Designing an antibody Fv against ribosomal protein L7/L12

The target is ribosomal protein L7/L12 from an Armatimonadota bacterium, possibly just one domain of it. The site is a mostly helical surface with an adjoining loop, where exposed hydrophobic side chains lie among charged ones.

Target sequence: MYSRLYPLDDETKPVHVVVLLAAGDRKIQVIKNVREITGSGLKESLELVDSVPQIILRNVTKPDAIRYKERLEAEGAIVEIR

Starting binder, an antibody Fv: VH: EVQLVESGGGLVQPGGSLRLSCAASGFTLEFSLIHWVRQAPGKGLEWVASILDYISHTYYADSVKGRFTISADTSKNTAYLQMNSLRAEDTAVYYCARADLEDDTDPSSFHYWGQGTLVTVSS VL: DIQMTQSPSSLSASVGDRVTITCRASQSTSNYFAWYQQKPGKAPKLLIYSTSKLQSGVPSRFSGSRSGTDFTLTISSLQPEDFATYYCQQEYGNLITFGQGTKVEIK

Predicted structure:
């Protein structure tokens, strides 16, 4: 990976944060995806989704953050990459 | 050992009310997705309602919306189905079922079932 | 509402036959799709979840697959204990729908 030597906007730098702003109408499906994406246990994932807005991931690359955002939005969630 | 035991079925007249219980053991009901599924005699399966008590999340089939209420009492590890304004078409065996939310979970799949309780709505 | 068309409604087959049961969803659905077996007087038993994943304790002769809105349960070599009614089940938007069932009878 060559990106460590490039500007901070380099997509491969793991500097991004994924924020779940709202779960939408399919909260159970969002909980399932949060658990799979984050590797968290069931109880922790329930708590995260029930207490939005929450940071669900830190230190991710931009392509990964976009992939996670798209996956969650497919279930109707509102997600922000920071 | 995961177990679900339904109770409270019986004979009731149209317009009447009945409360079904689903006593759970071997898991914490509060953090589980619990369903009621019914089966009219000689007919197929029909989903009725679901609850995930920890997040106060409930869903109902259109056929029972406004008449049935699903709830849970975490101190008794028990789910309930309050059935009001009962009709002949509500006659069925009512099953309680649990979705496994662990690992690569499928919250719509019913991994554990009780043995059912019969509700008969007849004059 | 999503409607499920399960086919056939019944079939007769011999031990050793390959059996295929199909459910067609009226709309595009998620991979949250399951198959159940039910014997008379008993509660349903989960066979397949998430379209193609085999439930623990279920024989490997059972398999599930998907093509578009068509979901298929296959029994590769029918056994005497497979005489039962089979139901498909899907979820969409937290609403649950079952197919009407397929009764498998031994010839």
């Amino acid at each position: 990976m060559y990106s460590r030597l490039y500007p901070l906007d380099d997509e491969t730098k793991p500097v991004h944060v994924v924020v779940l702003l709202a779960a939408g109408d399919r909260k159970i499906q969002v909980i399932k995806n949060v658990r799979e994406i984050t590797g968290s246990g069931l109880k922790e994932s329930l708590e995260l989704v029930d207490s939005v807005p929450q940071i669900i991931l830190r230190n991710v690359t931009k392509p990964d953050a976009i992939r996670y955002k798209e996956r969650l939005e497919a279930e109707g969630a509102i997600v922000e990459i920071r | 050992e995961v177990q679900l035991v339904e109770s409270g079925g019986g004979l009731v007249q149209p317009g009447g009310s009945l409360r079904l219980s689903c006593a759970a053991s071997g898991f914490t009901l509060e953090f589980s997705l619990i369903h009621w599924v019914r089966q009219a005699p000689g007919k197929g399966l029909e989903w009725v309602a679901s609850i995930l008590d920890y997040i106060s999340h409930t869903y109902y089939a259109d056929s029972v919306k406004g008449r049935f209420t699903i709830s849970a009492d975490t101190s008794k590890n028990t789910a309930y189905l309050q059935m009001n304004s009962l009709r002949a078409e509500d006659t069925a065996v009512y099953y309680c079922a649990r979705a496994d939310l662990e690992d690569d979970t499928d919250p719509s799949s019913f991994h554990y079932w009780g043995q059912g309780t019969l509700v008969t709505v007849s004059s | 509402d999503i409607q499920m068309t399960q086919s056939p409604s019944s079939l007769s087959a011999s031990v050793g036959d390959r059996v295929t049961i199909t459910c067609r969803a009226s709309q595009s659905t998620s991979n949250y799709f399951a198959w159940y077996q039910q014997k008379p007087g008993k509660a349903p038993k989960l066979l397949i979840y998430s379209t193609s994943k085999l439930q623990s304790g279920v024989p490997s002769r059972f398999s599930g697959s998907r093509s578009g809105t068509d979901f298929t349960l296959t029994i590769s070599s029918l056994q005497p204990e497979d005489f039962a009614t089979y139901y498909c089940q899907q979820e969409y938007g937290n609403l649950i729908t079952f197919g009407q069932g397929t009764k498998v009878e031994i010839k």

All structures and outcomes here are computed predictions, plausible but unverified by measurement. Numbering is sequential along each chain and follows no antibody scheme.

At the start, heavy-chain CDR-H1 and CDR-H2 together cover target Lys27, Ile28, Lys43, Leu46, Glu47 and Asp50, while CDR-H3 meets target Ile28, Lys32 and Leu42. The light chain hydrogen-bonds to target Asp25 and Gln29. Each mutant is made from, and compared with, the best design so far, called the template.

The first mutant is heavy-chain p.Phe31Tyr/p.His57Tyr/p.Asp103Glu/p.Ser109Ala. Phe31 rests on target Lys43 and Leu46, and His57 on target Lys27 and Ile28. In CDR-H3, Asp103 grazes target Arg35 and Ser109 makes no lasting contact. This mutant's predicted binding is stronger than the template's, and it becomes the new template. Tyr31 keeps the old ring's partners, Tyr57 keeps only Ile28, Glu103 brushes target Lys32 and Arg35, and Ala109 stays clear. Heavy-chain Leu52 loses its packing against Ile28. These contacts do not explain the gain, and no single edit can claim it.

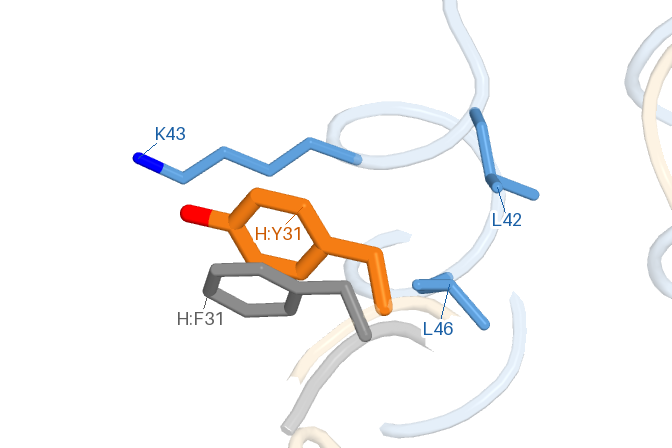
Heavy-chain p.Phe31Tyr beside target Leu42, Lys43 and Leu46, with the old side chain gray, the new one orange and target residues blue. In every panel, a dashed line is a polar contact in that particular model; the text counts only contacts that most of the models share.

Heavy-chain p.Leu101Glu replaces a CDR-H3 leucine that lies against target Leu42 and hydrogen-bonds through its backbone to target Arg35. The edit makes for a far worse predicted binder, and the template stays. The Fv can no longer be placed reliably. A likely reason is that a carboxylate must shed water to sit beside Leu42 and gets little in return.

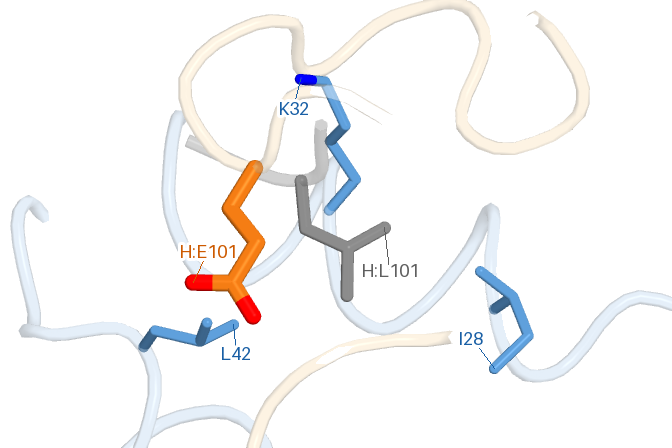
Heavy-chain p.Leu101Glu, laid onto the template's pose, with target Ile28, Lys32 and Leu42.

Now combine heavy-chain p.Ile55His/p.Leu101Phe/p.Ser108Asn with light-chain p.Ser30Trp. Ile55, in CDR-H2, sits against target Lys27, Leu46 and Asp50, and Leu101 meets target Leu42 and Arg35. Ser108 and Ser30 graze target Gln29 and Arg26, respectively. With these edits, the binder likely ranks far below the template, and none is kept. No dependable arrangement emerges. Replacing two aliphatic side chains with rings may spoil the fit, but the four effects cannot be separated.

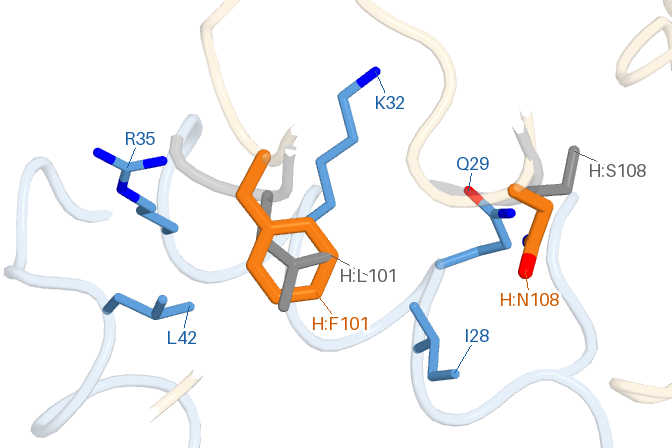
Heavy-chain p.Leu101Phe/p.Ser108Asn with target Ile28, Gln29, Lys32, Arg35 and Leu42.

Heavy-chain p.Asp104Asn comes with light-chain p.Gly93Ser. Asp104, in CDR-H3, just reaches target Lys32, while Gly93, in CDR-L3, has no regular partner. Binding is computed to be stronger than the template's, and both edits are carried forward. Asn104 brushes target Lys32 and Glu36, and Ser93 brushes target Arg26. Removing a negative charge near Glu36 might help, though such faint contacts explain little.

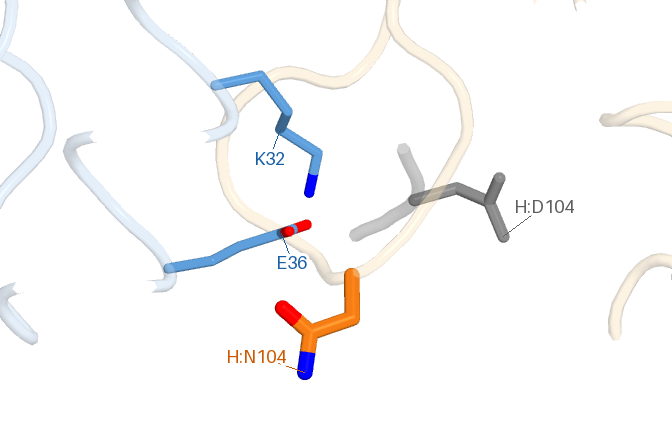
Heavy-chain p.Asp104Asn with target Lys32 and Glu36.

Light-chain p.Glu91Gly removes a CDR-L3 side chain that, in the current template, forms a salt bridge with target Arg26. The edit is predicted to make a better binder and joins the template. The Gly91 backbone hydrogen-bonds to target Gln29, and light-chain Tyr92 settles against Arg26. Glycine probably gives the loop the room or flexibility for this exchange. Note that an exposed salt bridge can be worth less than the contacts that replace it.

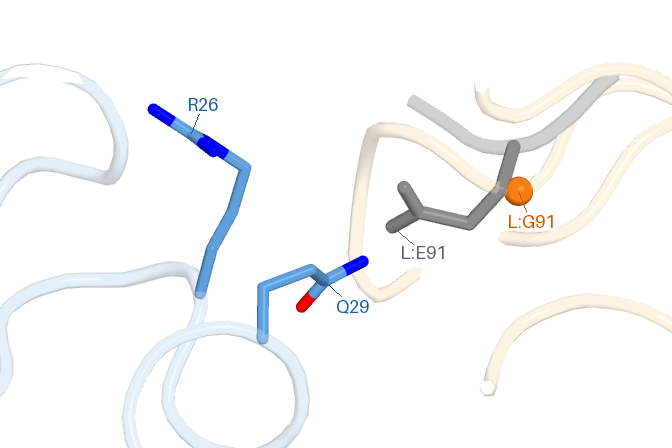
Light-chain p.Glu91Gly with target Arg26 and Gln29.

Next, heavy-chain p.Tyr57Val is paired with light-chain p.Gly91Gln. Tyr57 covers target Ile28, and Gly91 has its backbone bond to target Gln29. The mutant likely ranks far below the template and is set aside. Val57 meets target Lys27 instead, and Gln91 only grazes Gln29. Heavy-chain Tyr54 loses its packing with target Lys43 and its bond to Glu47, and heavy-chain Thr105 its bond to target Lys32. New contacts from light-chain Tyr32 and Ser93 apparently cannot compensate, and either edit could be responsible.

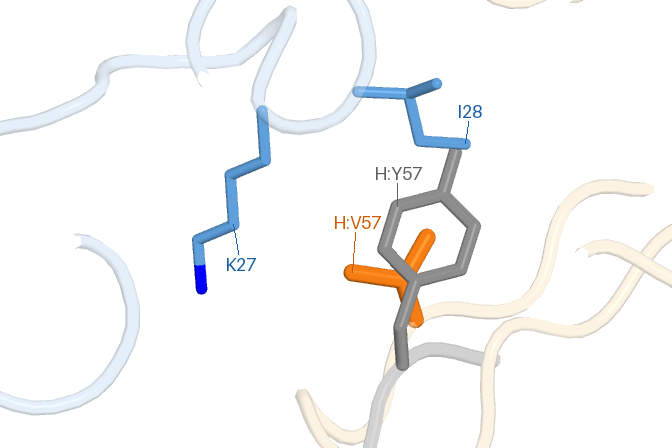
Heavy-chain p.Tyr57Val with target Lys27 and Ile28.

Light-chain p.Phe33Leu/p.Thr51Ala alters residues in CDR-L1 and CDR-L2 that make no lasting target contact. Modelled binding is stronger than the template's, so both edits are kept. Neither new residue engages the target, but heavy-chain Asp106 gains a hydrogen bond to target Gln29 as light-chain Gly91 loses its own. The benefit is presumably indirect, perhaps through the seating of neighboring loops.

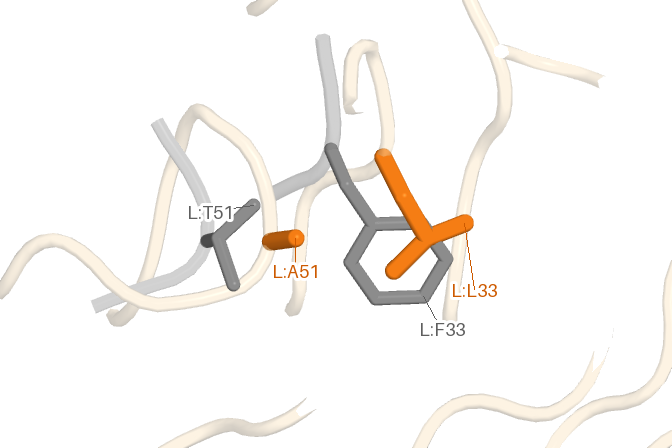
Light-chain p.Phe33Leu/p.Thr51Ala, with no target residue near enough to draw.

Consider heavy-chain p.Ile55Gly/p.Glu103Asp/p.Thr105Ser/p.Pro107Phe. Ile55 touches target Lys27, Leu46 and Asp50, and Glu103 grazes target Glu36. Thr105 makes a backbone bond to target Lys32, and Pro107 lies across target Ile28, Gln29 and Lys32. These edits make for a far worse binder in the prediction and are dropped. Gly55 loses contact, Asp103 and Ser105 merely brush Arg35 and Lys32, respectively, and Phe107 keeps Ile28 and Lys32. The Fv shifts, and heavy-chain Tyr54 leaves target Leu46 and Glu47. A loosened CDR-H2 plausibly contributes to the loss.

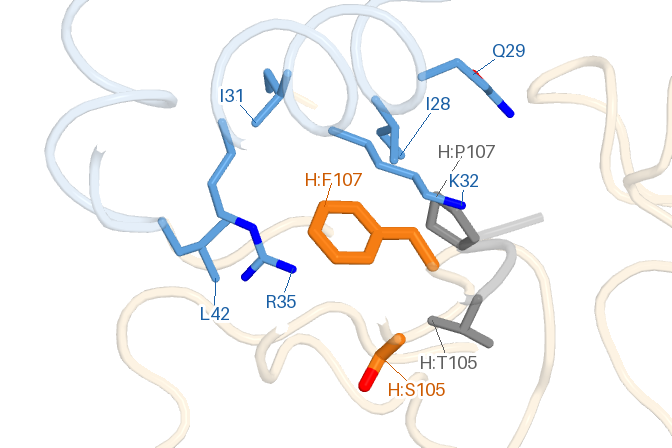
Heavy-chain p.Thr105Ser/p.Pro107Phe with target Ile28, Gln29, Ile31, Lys32, Arg35 and Leu42.

Heavy-chain p.Ser56Asn changes a CDR-H2 residue without a regular target partner. The mutant likely ranks alongside the template, which is retained. Asn56 also stays out of contact, probably the reason this polar swap matters little.

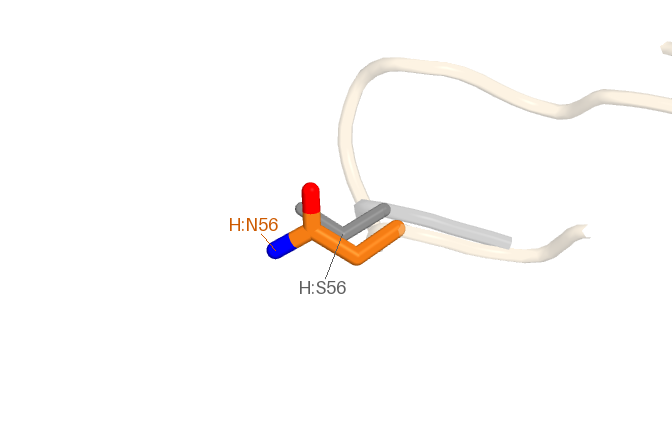
Heavy-chain p.Ser56Asn, with no target residue near enough to draw.

In heavy-chain p.Thr28Asp/p.Ser108Thr, the CDR-H1 threonine starts clear of the target and the CDR-H3 serine grazes target Gln29. Predicted binding is on par with the template's, and neither edit is adopted. Asp28 stays clear, while Thr108 packs against Gln29. Backbone bonds appear from heavy-chain Glu102 to target Arg35 and from light-chain Gly91 and Tyr92 to Gln29. However, heavy-chain Asp106 loses its bond to Gln29, and Tyr92 its bond to target Arg26. Gains and losses seem to cancel.

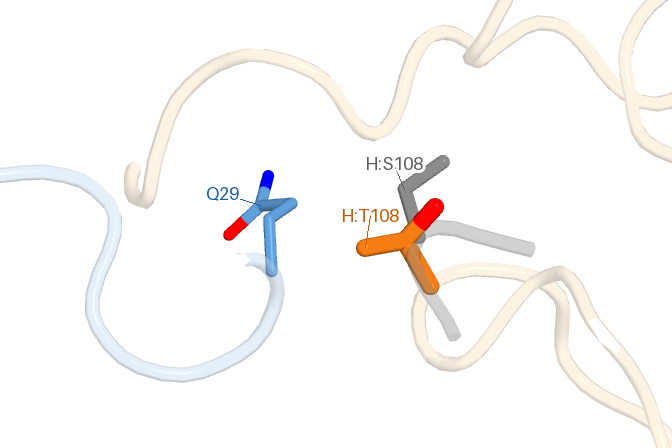
Heavy-chain p.Ser108Thr with target Gln29.

Heavy-chain p.Ile55Lys/p.Glu103Ser/p.Asn104Val comes with light-chain p.Tyr32Phe. Ile55 rests on target Lys27, Leu46 and Asp50, and Glu103 and Asn104 brush target Glu36. Tyr32, in CDR-L1, lies against target Gln29 and Glu75 and hydrogen-bonds to the latter. The combination is expected to make a far worse binder and is discarded. Its position on the target is uncertain. Lys55 would bring positive charge near target Lys27, and Phe32 lacks the hydroxyl for bonding to Glu75; either might hurt.

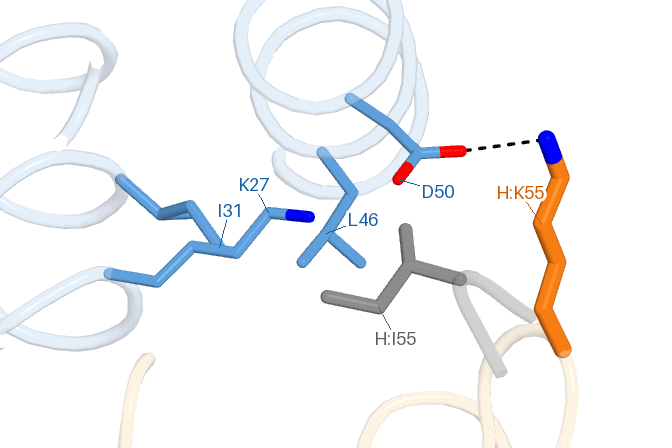
Heavy-chain p.Ile55Lys with target Lys27, Ile31, Leu46 and Asp50.

Heavy-chain p.Tyr57Arg changes only the ring that covers target Ile28. With it, the binder likely ranks far below the template, so tyrosine stays. Arg57 gives up that packing and lies close to the positive charge of target Lys27. Repulsion and lost hydrophobic contact are the probable costs.

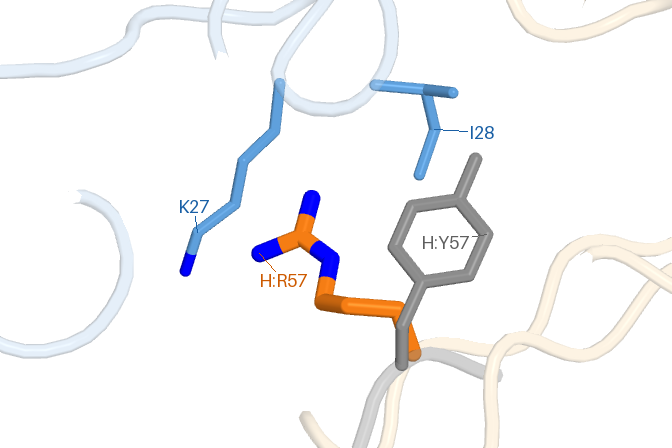
Heavy-chain p.Tyr57Arg with target Lys27 and Ile28.

Take heavy-chain p.Ile55Val with light-chain p.Asn94Asp. Ile55 spans target Lys27, Leu46 and Asp50, while Asn94, in CDR-L3, hydrogen-bonds to the backbone of target Asp25. Computed binding is far weaker than the template's, and the pair is dropped. Val55 no longer reaches Lys27, and Asp94 moves to target Arg26 and the Lys27 backbone. Heavy-chain Tyr57 trades target Ile28 for Lys27 and Asp50, and heavy-chain Asp106 loses its bond to target Gln29. Two modest edits thus appear to rearrange the interface, though their shares are unknown.

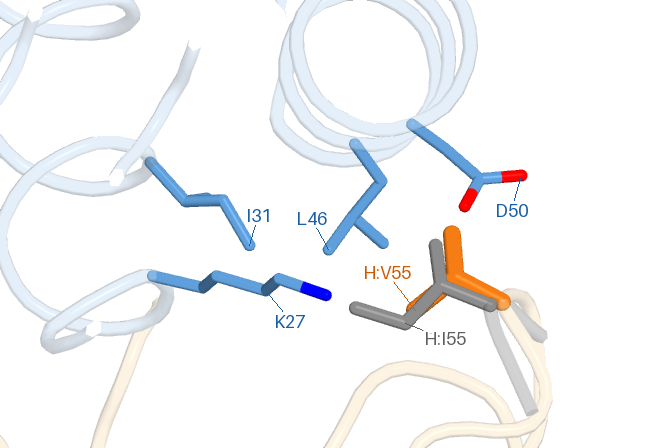
Heavy-chain p.Ile55Val with target Lys27, Ile31, Leu46 and Asp50.

Light-chain p.Asn94Asp returns, now with heavy-chain p.Tyr57Trp. The old residues meet the target's Asp25 backbone and Ile28, respectively. This pair makes for a far worse predicted binder, and the template stands. Trp57 still covers Ile28, but Asp94 only grazes target Asp25 and Arg26. Aspartate lacks asparagine's side-chain hydrogen-bond donor and may be repelled by Asp25. That would fit both mutants carrying it, but the edit is never tested alone.

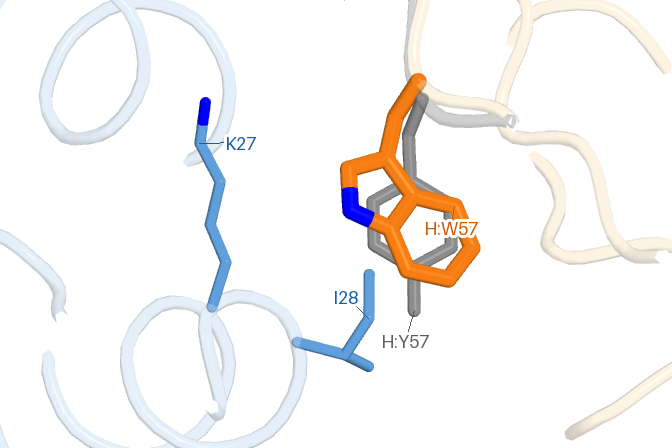
Heavy-chain p.Tyr57Trp with target Lys27 and Ile28.

In heavy-chain p.Leu52Val/p.Tyr57Ile/p.Leu101Trp/p.Thr105Glu, the first three old residues pack against target Leu46, Ile28 and Leu42, respectively, and Thr105 bonds to target Lys32. The mutant likely ranks below the template and is not kept. Trp101 spreads over target Ile28, Ile31, Leu42 and Leu46, retaining the backbone bond to Arg35. Yet Val52 and Glu105 make only glancing contacts, Ile57 turns to target Lys27, and heavy-chain Ile55 loses that lysine. A large ring can apparently fit at position 101, but losses elsewhere may outweigh whatever it adds.

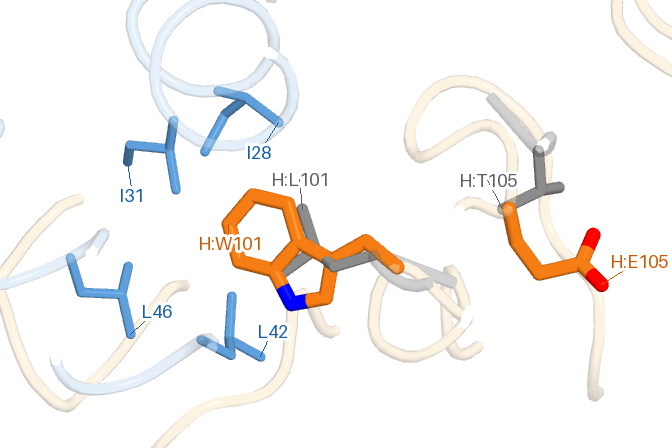
Heavy-chain p.Leu101Trp/p.Thr105Glu with target Ile28, Ile31, Leu42 and Leu46.

Light-chain p.Leu95Pro alters a CDR-L3 residue with no lasting target contact. Its predicted binding matches the template's closely, and the template is retained. Pro95 also stays clear, while neighboring Asn94 loses its bond to target Asp25. That bond therefore seems dispensable, and its loss alone is unlikely to explain the Asp94 mutants.

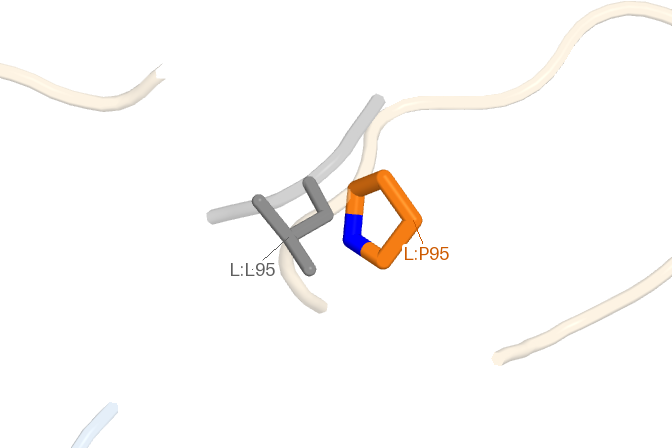
Light-chain p.Leu95Pro, with no target residue near enough to draw.

The best design overall carries heavy-chain p.Phe31Tyr/p.His57Tyr/p.Asp103Glu/p.Asp104Asn/p.Ser109Ala and light-chain p.Phe33Leu/p.Thr51Ala/p.Glu91Gly/p.Gly93Ser. It is predicted to bind far better than the starting Fv, and its interface is modelled with confidence.

Final sequence: VH: EVQLVESGGGLVQPGGSLRLSCAASGFTLEYSLIHWVRQAPGKGLEWVASILDYISYTYYADSVKGRFTISADTSKNTAYLQMNSLRAEDTAVYYCARADLEENTDPSAFHYWGQGTLVTVSS VL: DIQMTQSPSSLSASVGDRVTITCRASQSTSNYLAWYQQKPGKAPKLLIYSASKLQSGVPSRFSGSRSGTDFTLTISSLQPEDFATYYCQQGYSNLITFGQGTKVEIK

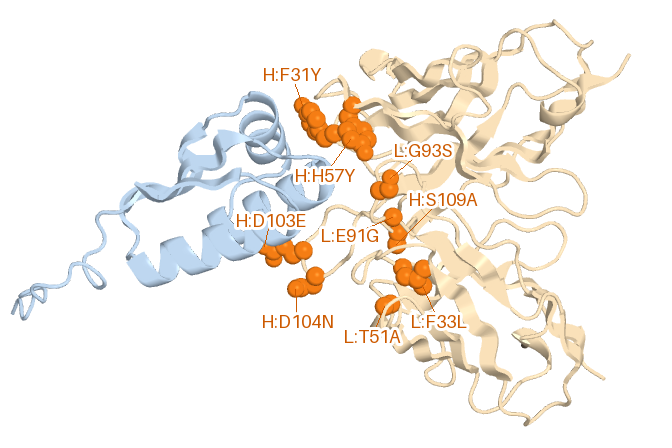
The whole final complex, with the target pale blue, the binder pale orange and side chains that differ from the start as orange spheres.

The predictions favor hydrophobic and aromatic cover for target Ile28, Leu42 and Leu46. Heavy-chain Tyr31, Leu52, Tyr54 and Ile55 surround Leu46, with Tyr54 also bonding to target Glu47. Heavy-chain Leu33, Tyr57 and Pro107 cover Ile28, and Tyr31 and Leu101 meet Leu42.

Around this core they favor hydrogen bonds, from the heavy-chain Leu101 and Thr105 backbones to target Arg35 and Lys32, and from heavy-chain Asp106 to target Gln29. Light-chain Tyr32, Tyr92 and Asn94 engage target Glu75, Arg26 and Asp25, respectively, and glycine is preferred over glutamate at light-chain position 91.

The clearest things to avoid, each shown by a single edit, are glutamate at heavy-chain position 101 and arginine at heavy-chain position 57. Every mutant that replaces heavy-chain Ile55 or introduces light-chain Asp94 is also predicted to bind far more weakly, although those edits always come with others.